# Reading a Nanobody Interface on RelE, Around One Aspartate

What should a binder do with a single aspartate set among mostly nonpolar neighbors? The target here is the toxin RelE from Bacteria, the half of a toxin–antitoxin pair that cuts messenger RNA on the ribosome. The binder is a nanobody, a single antibody domain that reaches its target through three loops, CDR1, CDR2 and CDR3.

Target sequence, RelE: MWTLKLSPSAEKFYESLTGKHKNQMAHGFDRLVQNPYIGKMLKGDLRGYWSYRVGVYRIIYVIRQTEIIVEVLRIQHRKEVYEKFRR

Starting nanobody sequence: QVQLQESGGGLVQAGGSLRLSCAASGNIFIILVMGWYRQAPGKEREFVASILLGGSTNYADSVKGRFTISRDNAKNTVYLQMNSLKPEDTAVYYCAVGNAIRFGSDADYDYWGQGTQVTVSS

The predicted pose of the binder on its target:
Amino acid sequence: MWTLKLSPSAEKFYESLTGKHKNQMAHGFDRLVQNPYIGKMLKGDLRGYWSYRVGVYRIIYVIRQTEIIVEVLRIQHRKEVYEKFRR
Amino acid sequence: QVQLQESGGGLVQAGGSLRLSCAASGNIFIILVMGWYRQAPGKEREFVASILLGGSTNYADSVKGRFTISRDNAKNTVYLQMNSLKPEDTAVYYCAVGNAIRFGSDADYDYWGQGTQVTVSS
């Protein structure tokens, strides 16, 4: 089982969720902790980032395989554009 | 920072049931894992059950089918329903919580309760 870490923005986003959306996101975290490779690796300028859909949202994360860590960077509505992450 | 309040322990006859509760309070952002451990006199503390934020559970083989872990995320409370109790279940039961699920699975708990005694008479 992987270690899941949330960025401050991901924590704040999760705390703002209510009802079934919050429950769905909690289940999404459970699945990523069990196997982070269930998402899709992004391409192009976003190479190395992963995306996993949870209902109307998606989780953007990185897999730190050596440490067995899943680091959630952002949660956003799935129809929003992918913004560049600071590099 | 986080305080854990356990309740529900006591004396019960073999075959009986108890329900343990543990409410977490304080400056809590997200509790990713909650769990129960127990320690009998003269033995090492052992894992009983754990539950993740979304409801995924894990149980020690010795309690599977008899104990059920659950959590209420709105109340930051974890429960352990213990059925078909045996004298071998006699122990101090500890709840534990963590803000992250760390390397090595559910072993990295940040806060522990003081324990509640469960005594099962024959």

Residues are numbered sequentially along each chain. The aspartate is the target's Asp30, on a helix that also offers Ala26, Phe29 and Val33. Beside it lie Tyr14, on another helix, and the strand from Trp2 to Leu6.

Nothing here has been measured: structures and outcomes alike are computed, and whether any of these designs binds is unknown.

In the starting model, the binder's CDR2 faces Asp30. Gly54, Gly55 and Ser56 each hydrogen-bond to it through their backbones, and Ser56 adds a side-chain hydrogen bond. Leu52 rests against Met1 and Asp30, and Leu53 against Ala26. From CDR1, Ile30 meets Tyr14 and Leu32 meets Leu4. In CDR3, Ile101 pairs backbone to backbone with Leu4.

## CDR2 and the Asp30 helix

Binder residue 52 sits in CDR2, close to an acid. What happens if its leucine becomes a positively charged arginine, Leu52Arg?

Prediction: the variant scores far below the parent sequence, which stays in place. Leu52 touches Met1 and Asp30 in the parent; with Arg52 the model settles on no reliable placement, so no new contacts can be read. The likely problem is a charged side chain where a nonpolar one was in contact with Met1. The nearby acid does not rescue it.

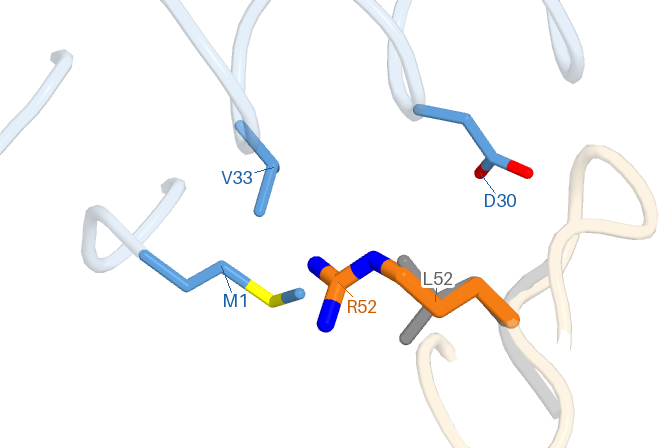
Leu52Arg laid onto the earlier pose, with the old side chain gray, the new one orange and the target's Met1, Asp30 and Val33 blue. Here and below, any dashes link polar atoms that lie close in one sampled model; the text counts only contacts that most of the models share.

Next door, can CDR2 take two more polar residues at once, Leu53Gln/Gly54Glu?

Prediction: the pair is strongly harmful, and the parent sequence is unchanged. Leu53 has been resting on Ala26, while Gly54 has offered its backbone to Asp30. Neither contact can be traced in the variant, whose pose is uncertain. Glutamate brings bulk to a spot where glycine has no side chain, a plausible cost, but the two swaps arrive together and the blame can't be divided.

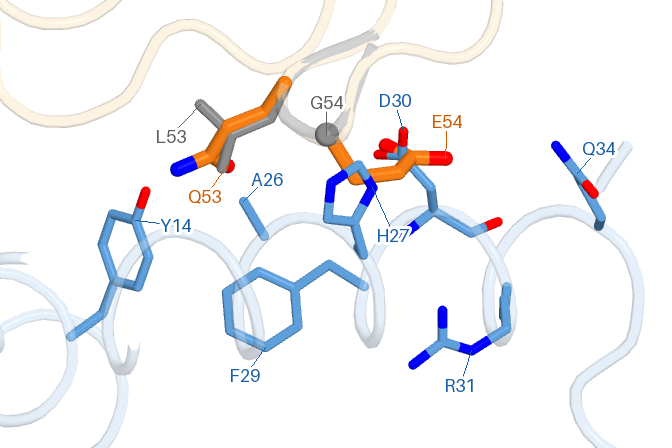
Leu53Gln/Gly54Glu laid onto the earlier pose, near the target's Tyr14, Ala26, Phe29 and Asp30.

## The CDR3 tip and the loops beside it

CDR3 reaches the target's first strand. Would trimming two neighbors there, Ile101Val/Arg102Ala, make a difference?

Prediction: the variant underperforms badly in silico, so the parent sequence carries on. Ile101 makes the backbone pairing with Leu4, and Arg102 has no steady contact of its own. After the swaps the model no longer places the binder with confidence. Both new side chains are smaller, which may leave less surface to hold the strand, though the pair doesn't show which loss matters.

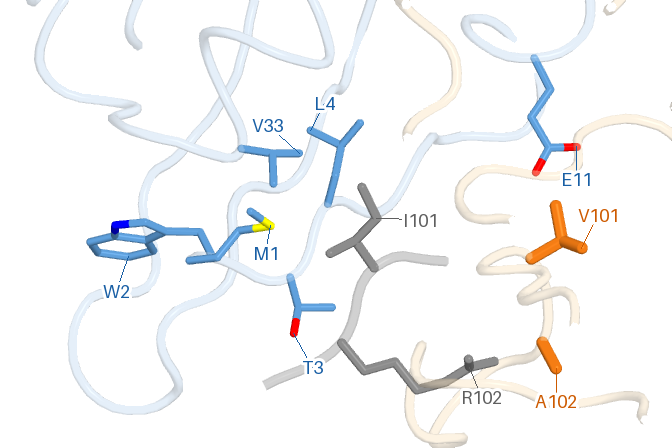
Ile101Val/Arg102Ala laid onto the earlier pose, near the target's Met1, Trp2, Thr3, Leu4, Glu11 and Val33.

Back in CDR2, what do two isoleucines do, one replacing a leucine and one a serine, in Leu53Ile/Ser56Ile?

Prediction: this variant outperforms the parent sequence in silico and becomes the new parent. Ile53 now reaches Tyr14 and Phe29 as well as Ala26. Ile56 gives up serine's side-chain hydrogen bond to Asp30, keeps the backbone one, and lies against Asp30 and Gln34. The binder also shifts: Leu32 gains Leu6, while Leu52 loses Met1. Added nonpolar contact probably suits this patch, but the gain belongs to the pair.

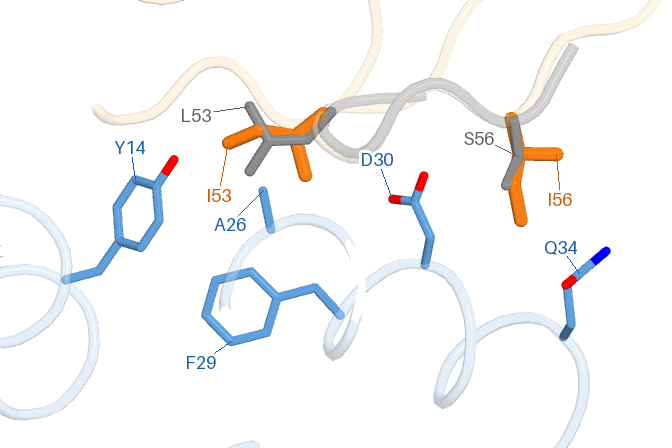
Leu53Ile/Ser56Ile near the target's Tyr14, Ala26, Phe29, Asp30 and Gln34.

In the new parent, Ile101 of CDR3 pairs with Leu4 and also touches Val33. Does it matter if the same number of carbons is arranged differently, as in Ile101Leu?

Prediction: the modelled interaction gets stronger, and Leu101 is carried forward. The backbone hydrogen bond to Leu4 remains. The side chain still meets Val33 and now adds Leu4 and Phe29. Since only the branching of the side chain differs, the better result likely reflects how leucine's shape fits these nonpolar neighbors.

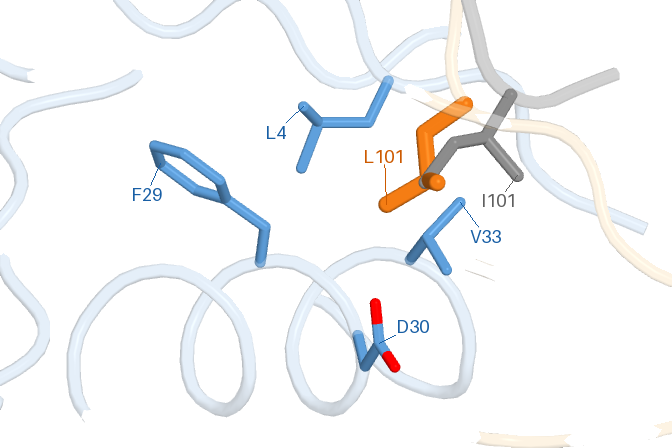
Ile101Leu near the target's Leu4, Phe29, Asp30 and Val33.

One step along CDR3, is a positive charge all that residue 102 supplies? Arg102Lys puts the question.

Prediction: the swap is harmless, scoring level with the parent sequence, which is retained with its arginine. Arg102 only grazes Trp2 and Thr3; Lys102 grazes the same two and Met1. Both side chains are long and positively charged, which may be why the exchange changes so little.

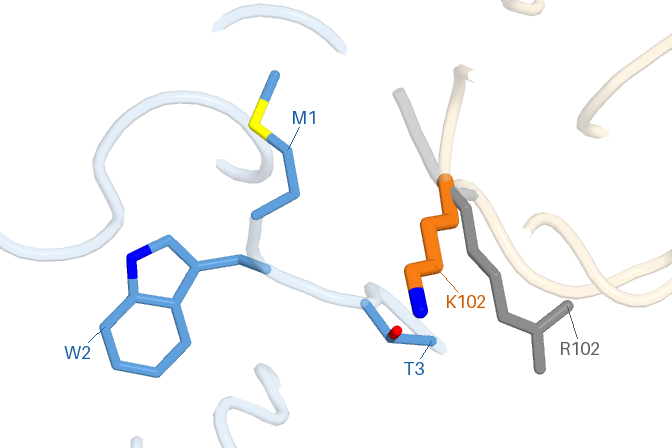
Arg102Lys near the target's Met1, Trp2 and Thr3.

What is the large aromatic side chain of Phe103, also in CDR3, worth to the binder? Phe103Ala removes most of it.

Prediction: the variant scores above its parent and replaces it. Phe103 has only slight contact with Met1 and Trp2, and Ala103 has no steady contact at all. The contacts therefore don't explain the improvement; they show only that little was there to lose.

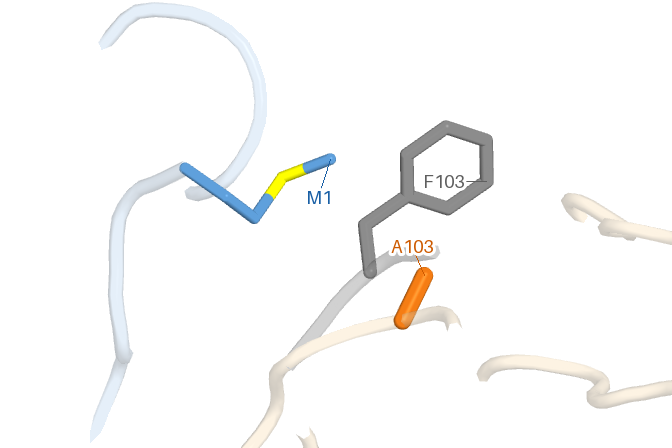
Phe103Ala near the target's Met1.

## Where CDR2 and CDR3 share the site

In the current parent, Gly54 hydrogen-bonds through its backbone to both His27 and Asp30, while Leu101 sits among Leu4, Phe29 and Val33. How does the interface respond to Gly54Leu/Leu101Asp?

Prediction: it is a heavily harmful combination, and the parent sequence holds. The model offers no trustworthy pose in which to find either set of contacts. An aspartate would put a negative charge among nonpolar residues, a probable penalty, but leucine at position 54 may contribute as well.

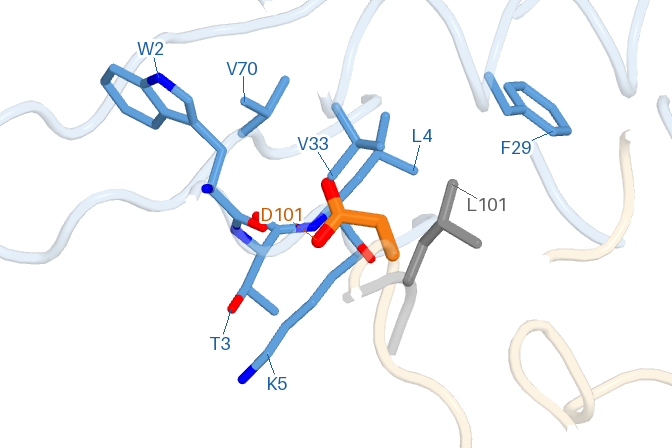
Leu101Asp laid onto the earlier pose, near the target's Leu4, Phe29 and Val33.

Position 52 returns, this time without a charge. If Leu52Gly removes the side chain altogether, what is left?

Prediction: the modelled interaction gets weaker, a plain loss rather than a collapse, and Leu52 stays. Leucine's contact with Asp30 shrinks to a light touch, and Leu101 in CDR3 also loses its side-chain contact with Leu4. Glycine simply has no side chain to fill the space, which fits the drop.

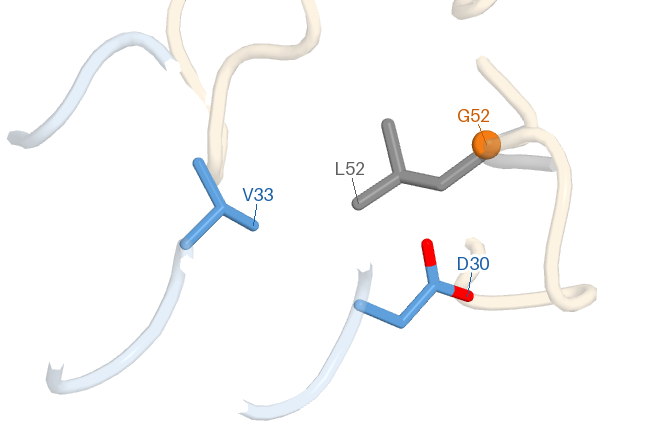
Leu52Gly near the target's Asp30 and Val33.

## The supporting residues of CDR3

Some CDR3 residues have no steady contact with the target. Can Asn99, one of them, be lengthened by a single carbon in Asn99Gln?

Prediction: the variant underperforms in silico, and the parent sequence is kept. Residue 99 is out of contact before and after, yet the pose moves. Ile30 loses Glu11, Ile53 loses Tyr14, and Leu32 trades Leu6 for Leu4. There are gains too: Ile53 makes a backbone hydrogen bond to Asp30, and Leu101 meets Thr3. This mixed exchange doesn't settle why the result is worse.

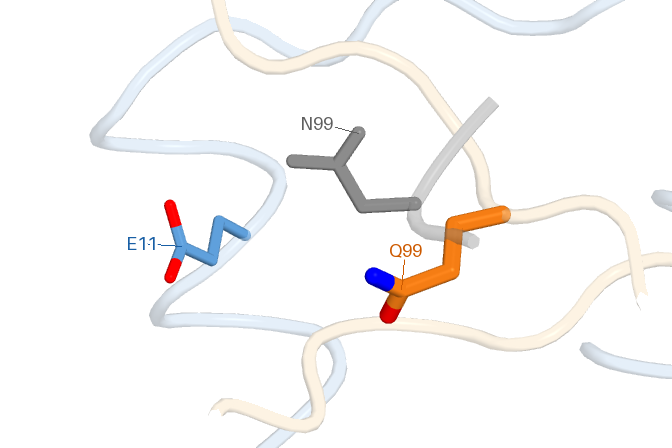
Asn99Gln near the target's Glu11.

Gly98, just before it, is equally out of contact. What does a long, charged side chain do there, in Gly98Arg?

Prediction: it scores far below the parent sequence, which continues unchanged. Arg98 makes no steady contact, but the binder shifts around it. Ile53 loses the target's Phe29, and Gly54 loses its hydrogen bond to His27. Leu32 swaps Leu6 for Leu4, Ala100 gains Leu4, and the binder's own Phe29 gains Leu6. The bulk of arginine in place of glycine may be what disturbs the loop.

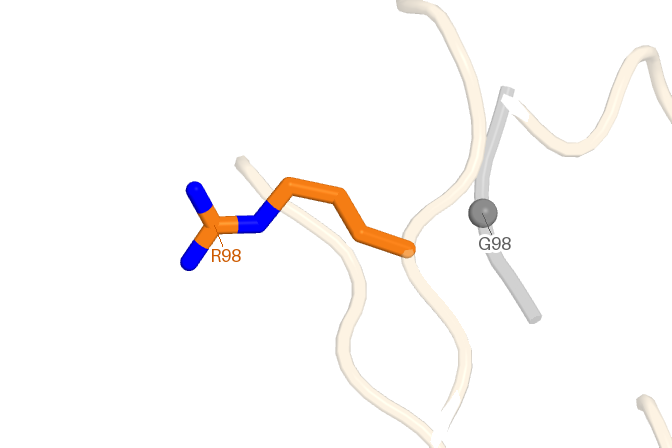
Gly98Arg, in a region with no target residue close enough to be drawn.

Farther along CDR3 is Tyr109, again away from the target. Does its aromatic ring matter, or will the smaller valine of Tyr109Val do?

Prediction: the swap is harmful, though not drastically, and tyrosine remains in the parent sequence. Residue 109 touches nothing on the target in either form. Elsewhere, Leu101 loses its backbone hydrogen bond to Leu4, Ala100 loses Lys5, and Leu32 moves from Leu6 to Leu4, while Leu52 gains Val33. Losing the larger aromatic side chain may unsettle CDR3 from within.

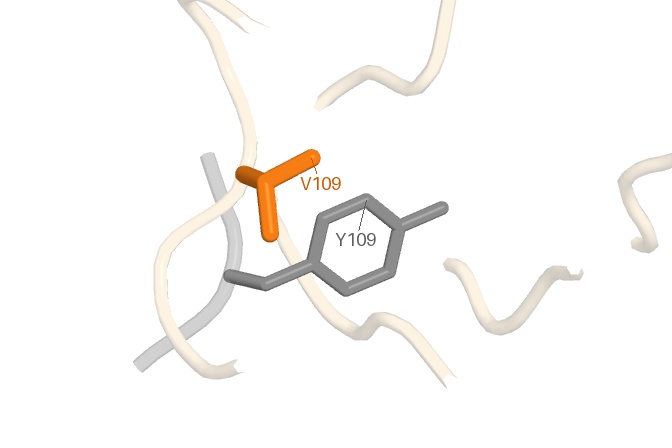
Tyr109Val, in a region with no target residue close enough to be drawn.

## All three loops together

CDR1 has been left alone so far. What follows when its Leu32, resting on Leu6, is shortened while Gly54 gains a long positive side chain, in Leu32Val/Gly54Arg?

Prediction: the variant falls far below the parent sequence, which is not replaced. Leu32's contact with Leu6 and Gly54's backbone bonds to His27 and Asp30 all become unreadable, because the model has no settled pose. Bulk at position 54 is again a reasonable suspect, but the CDR1 swap can't be cleared.

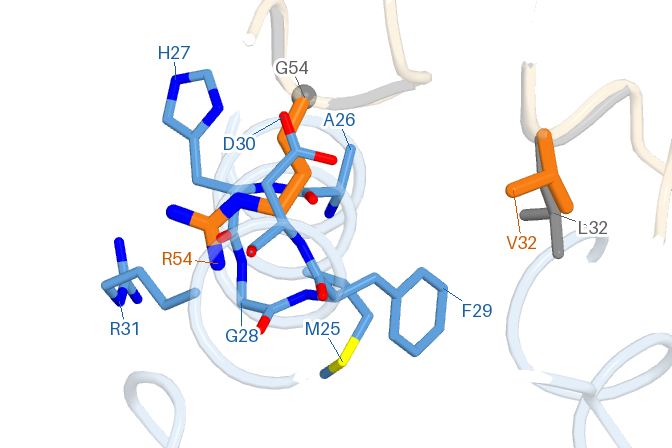
Leu32Val/Gly54Arg laid onto the earlier pose, near the target's Ala26, His27, Phe29 and Asp30.

Is a milder polar residue at position 54 acceptable, alongside an aromatic one at 101? The variant is Gly54Asn/Leu101Tyr.

Prediction: the modelled interaction gets much weaker, and the parent sequence survives intact. Gly54's bonds to His27 and Asp30, and Leu101's place among Leu4, Phe29 and Val33, cannot be confirmed in the uncertain model. Both replacements are larger than what they replace, which may crowd the site, and their effects can't be separated.

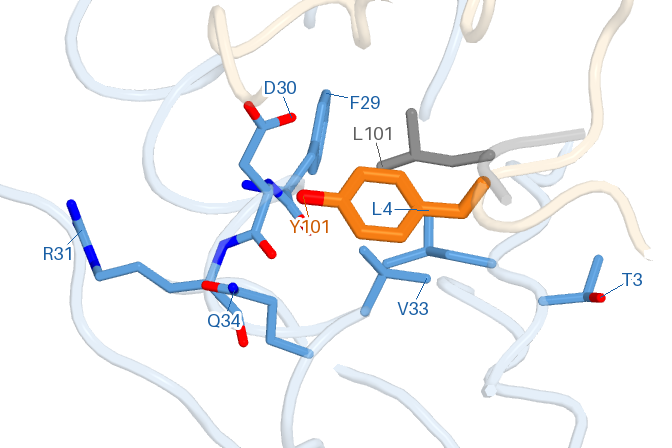
Leu101Tyr laid onto the earlier pose, near the target's Leu4, Phe29, Asp30 and Val33.

In the present parent, Arg102 lies against Met1 and Thr3, more firmly than it did earlier. Could a nonpolar side chain do that job, as in Arg102Leu?

Prediction: the swap is severely harmful on its own, so arginine stays. The contacts with Met1 and Thr3 have no dependable counterpart in the variant. Leucine lacks arginine's positive charge and is shorter, and either difference could account for the loss.

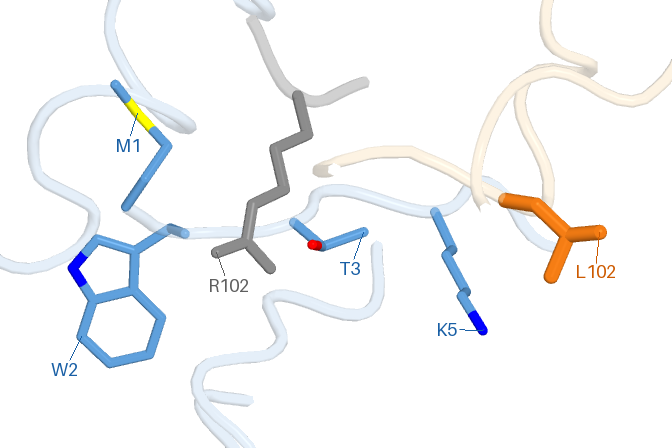
Arg102Leu laid onto the earlier pose, near the target's Met1, Trp2, Thr3 and Lys5.

What if glycine at position 52 is combined with a return to isoleucine at 101, in Leu52Gly/Leu101Ile?

Prediction: the variant underperforms by a wide margin, and the parent sequence stands. Leu52's contact with Asp30 and Leu101's contacts with Leu4, Phe29 and Val33 can't be located in a reliable pose. Leu52Gly alone costs less, so the added isoleucine seems to deepen the loss, perhaps because its shape fits less well here.

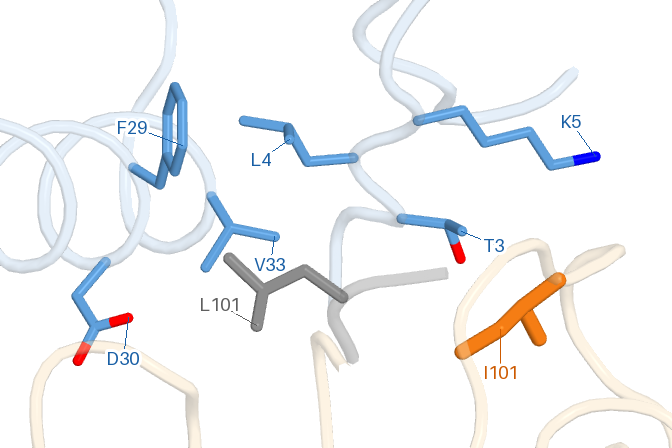
Leu101Ile laid onto the earlier pose, near the target's Leu4, Phe29 and Val33.

## The assembled interface

The best design overall is the parent sequence that has stood since Phe103Ala. It carries Leu53Ile, Ser56Ile, Ile101Leu and Phe103Ala, and it scores far above the starting nanobody in silico.

Final nanobody sequence: QVQLQESGGGLVQAGGSLRLSCAASGNIFIILVMGWYRQAPGKEREFVASILIGGITNYADSVKGRFTISRDNAKNTVYLQMNSLKPEDTAVYYCAVGNALRAGSDADYDYWGQGTQVTVSS

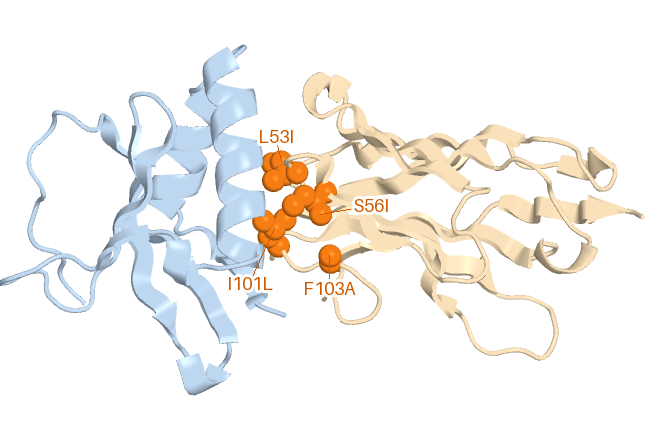
The whole final complex, with the target pale blue, the binder pale orange and the side chains that differ from the start shown as orange spheres.

## What this target wants from a binder

The predictions favor a nonpolar binder surface wrapped around Asp30, with the acid met by backbone hydrogen bonds from CDR2. Gly54, Gly55 and Ile56 supply those bonds in the final model. Glycine looks best at 54: glutamate, leucine, arginine and asparagine all accompany large losses, though each arrives with a second swap.

Position 52 favors leucine. Glycine is worse and arginine far worse, each tested alone. Isoleucines at 53 and 56 are favored as a pair, reaching Tyr14, Ala26, Phe29 and Gln34 between them.

At 101, leucine is the choice beside Leu4, Phe29 and Val33, with its advantage over isoleucine shown directly. Valine, aspartate and tyrosine do badly there, but only in combinations. Position 102 favors a long, positively charged side chain near Met1 and Thr3: lysine matches arginine in an earlier parent, while leucine alone is strongly harmful. At 103, small alanine is preferred to phenylalanine.

In CDR1, Ile30 and Leu32 add nonpolar contact with Leu6, Glu11 and Tyr14; Ile30 is untested, and Leu32 is tested only alongside a change at 54. Finally, the predictions advise care with Gly98, Asn99 and Tyr109. None touches the target steadily, yet the single swap tried at each one weakens the modelled interface.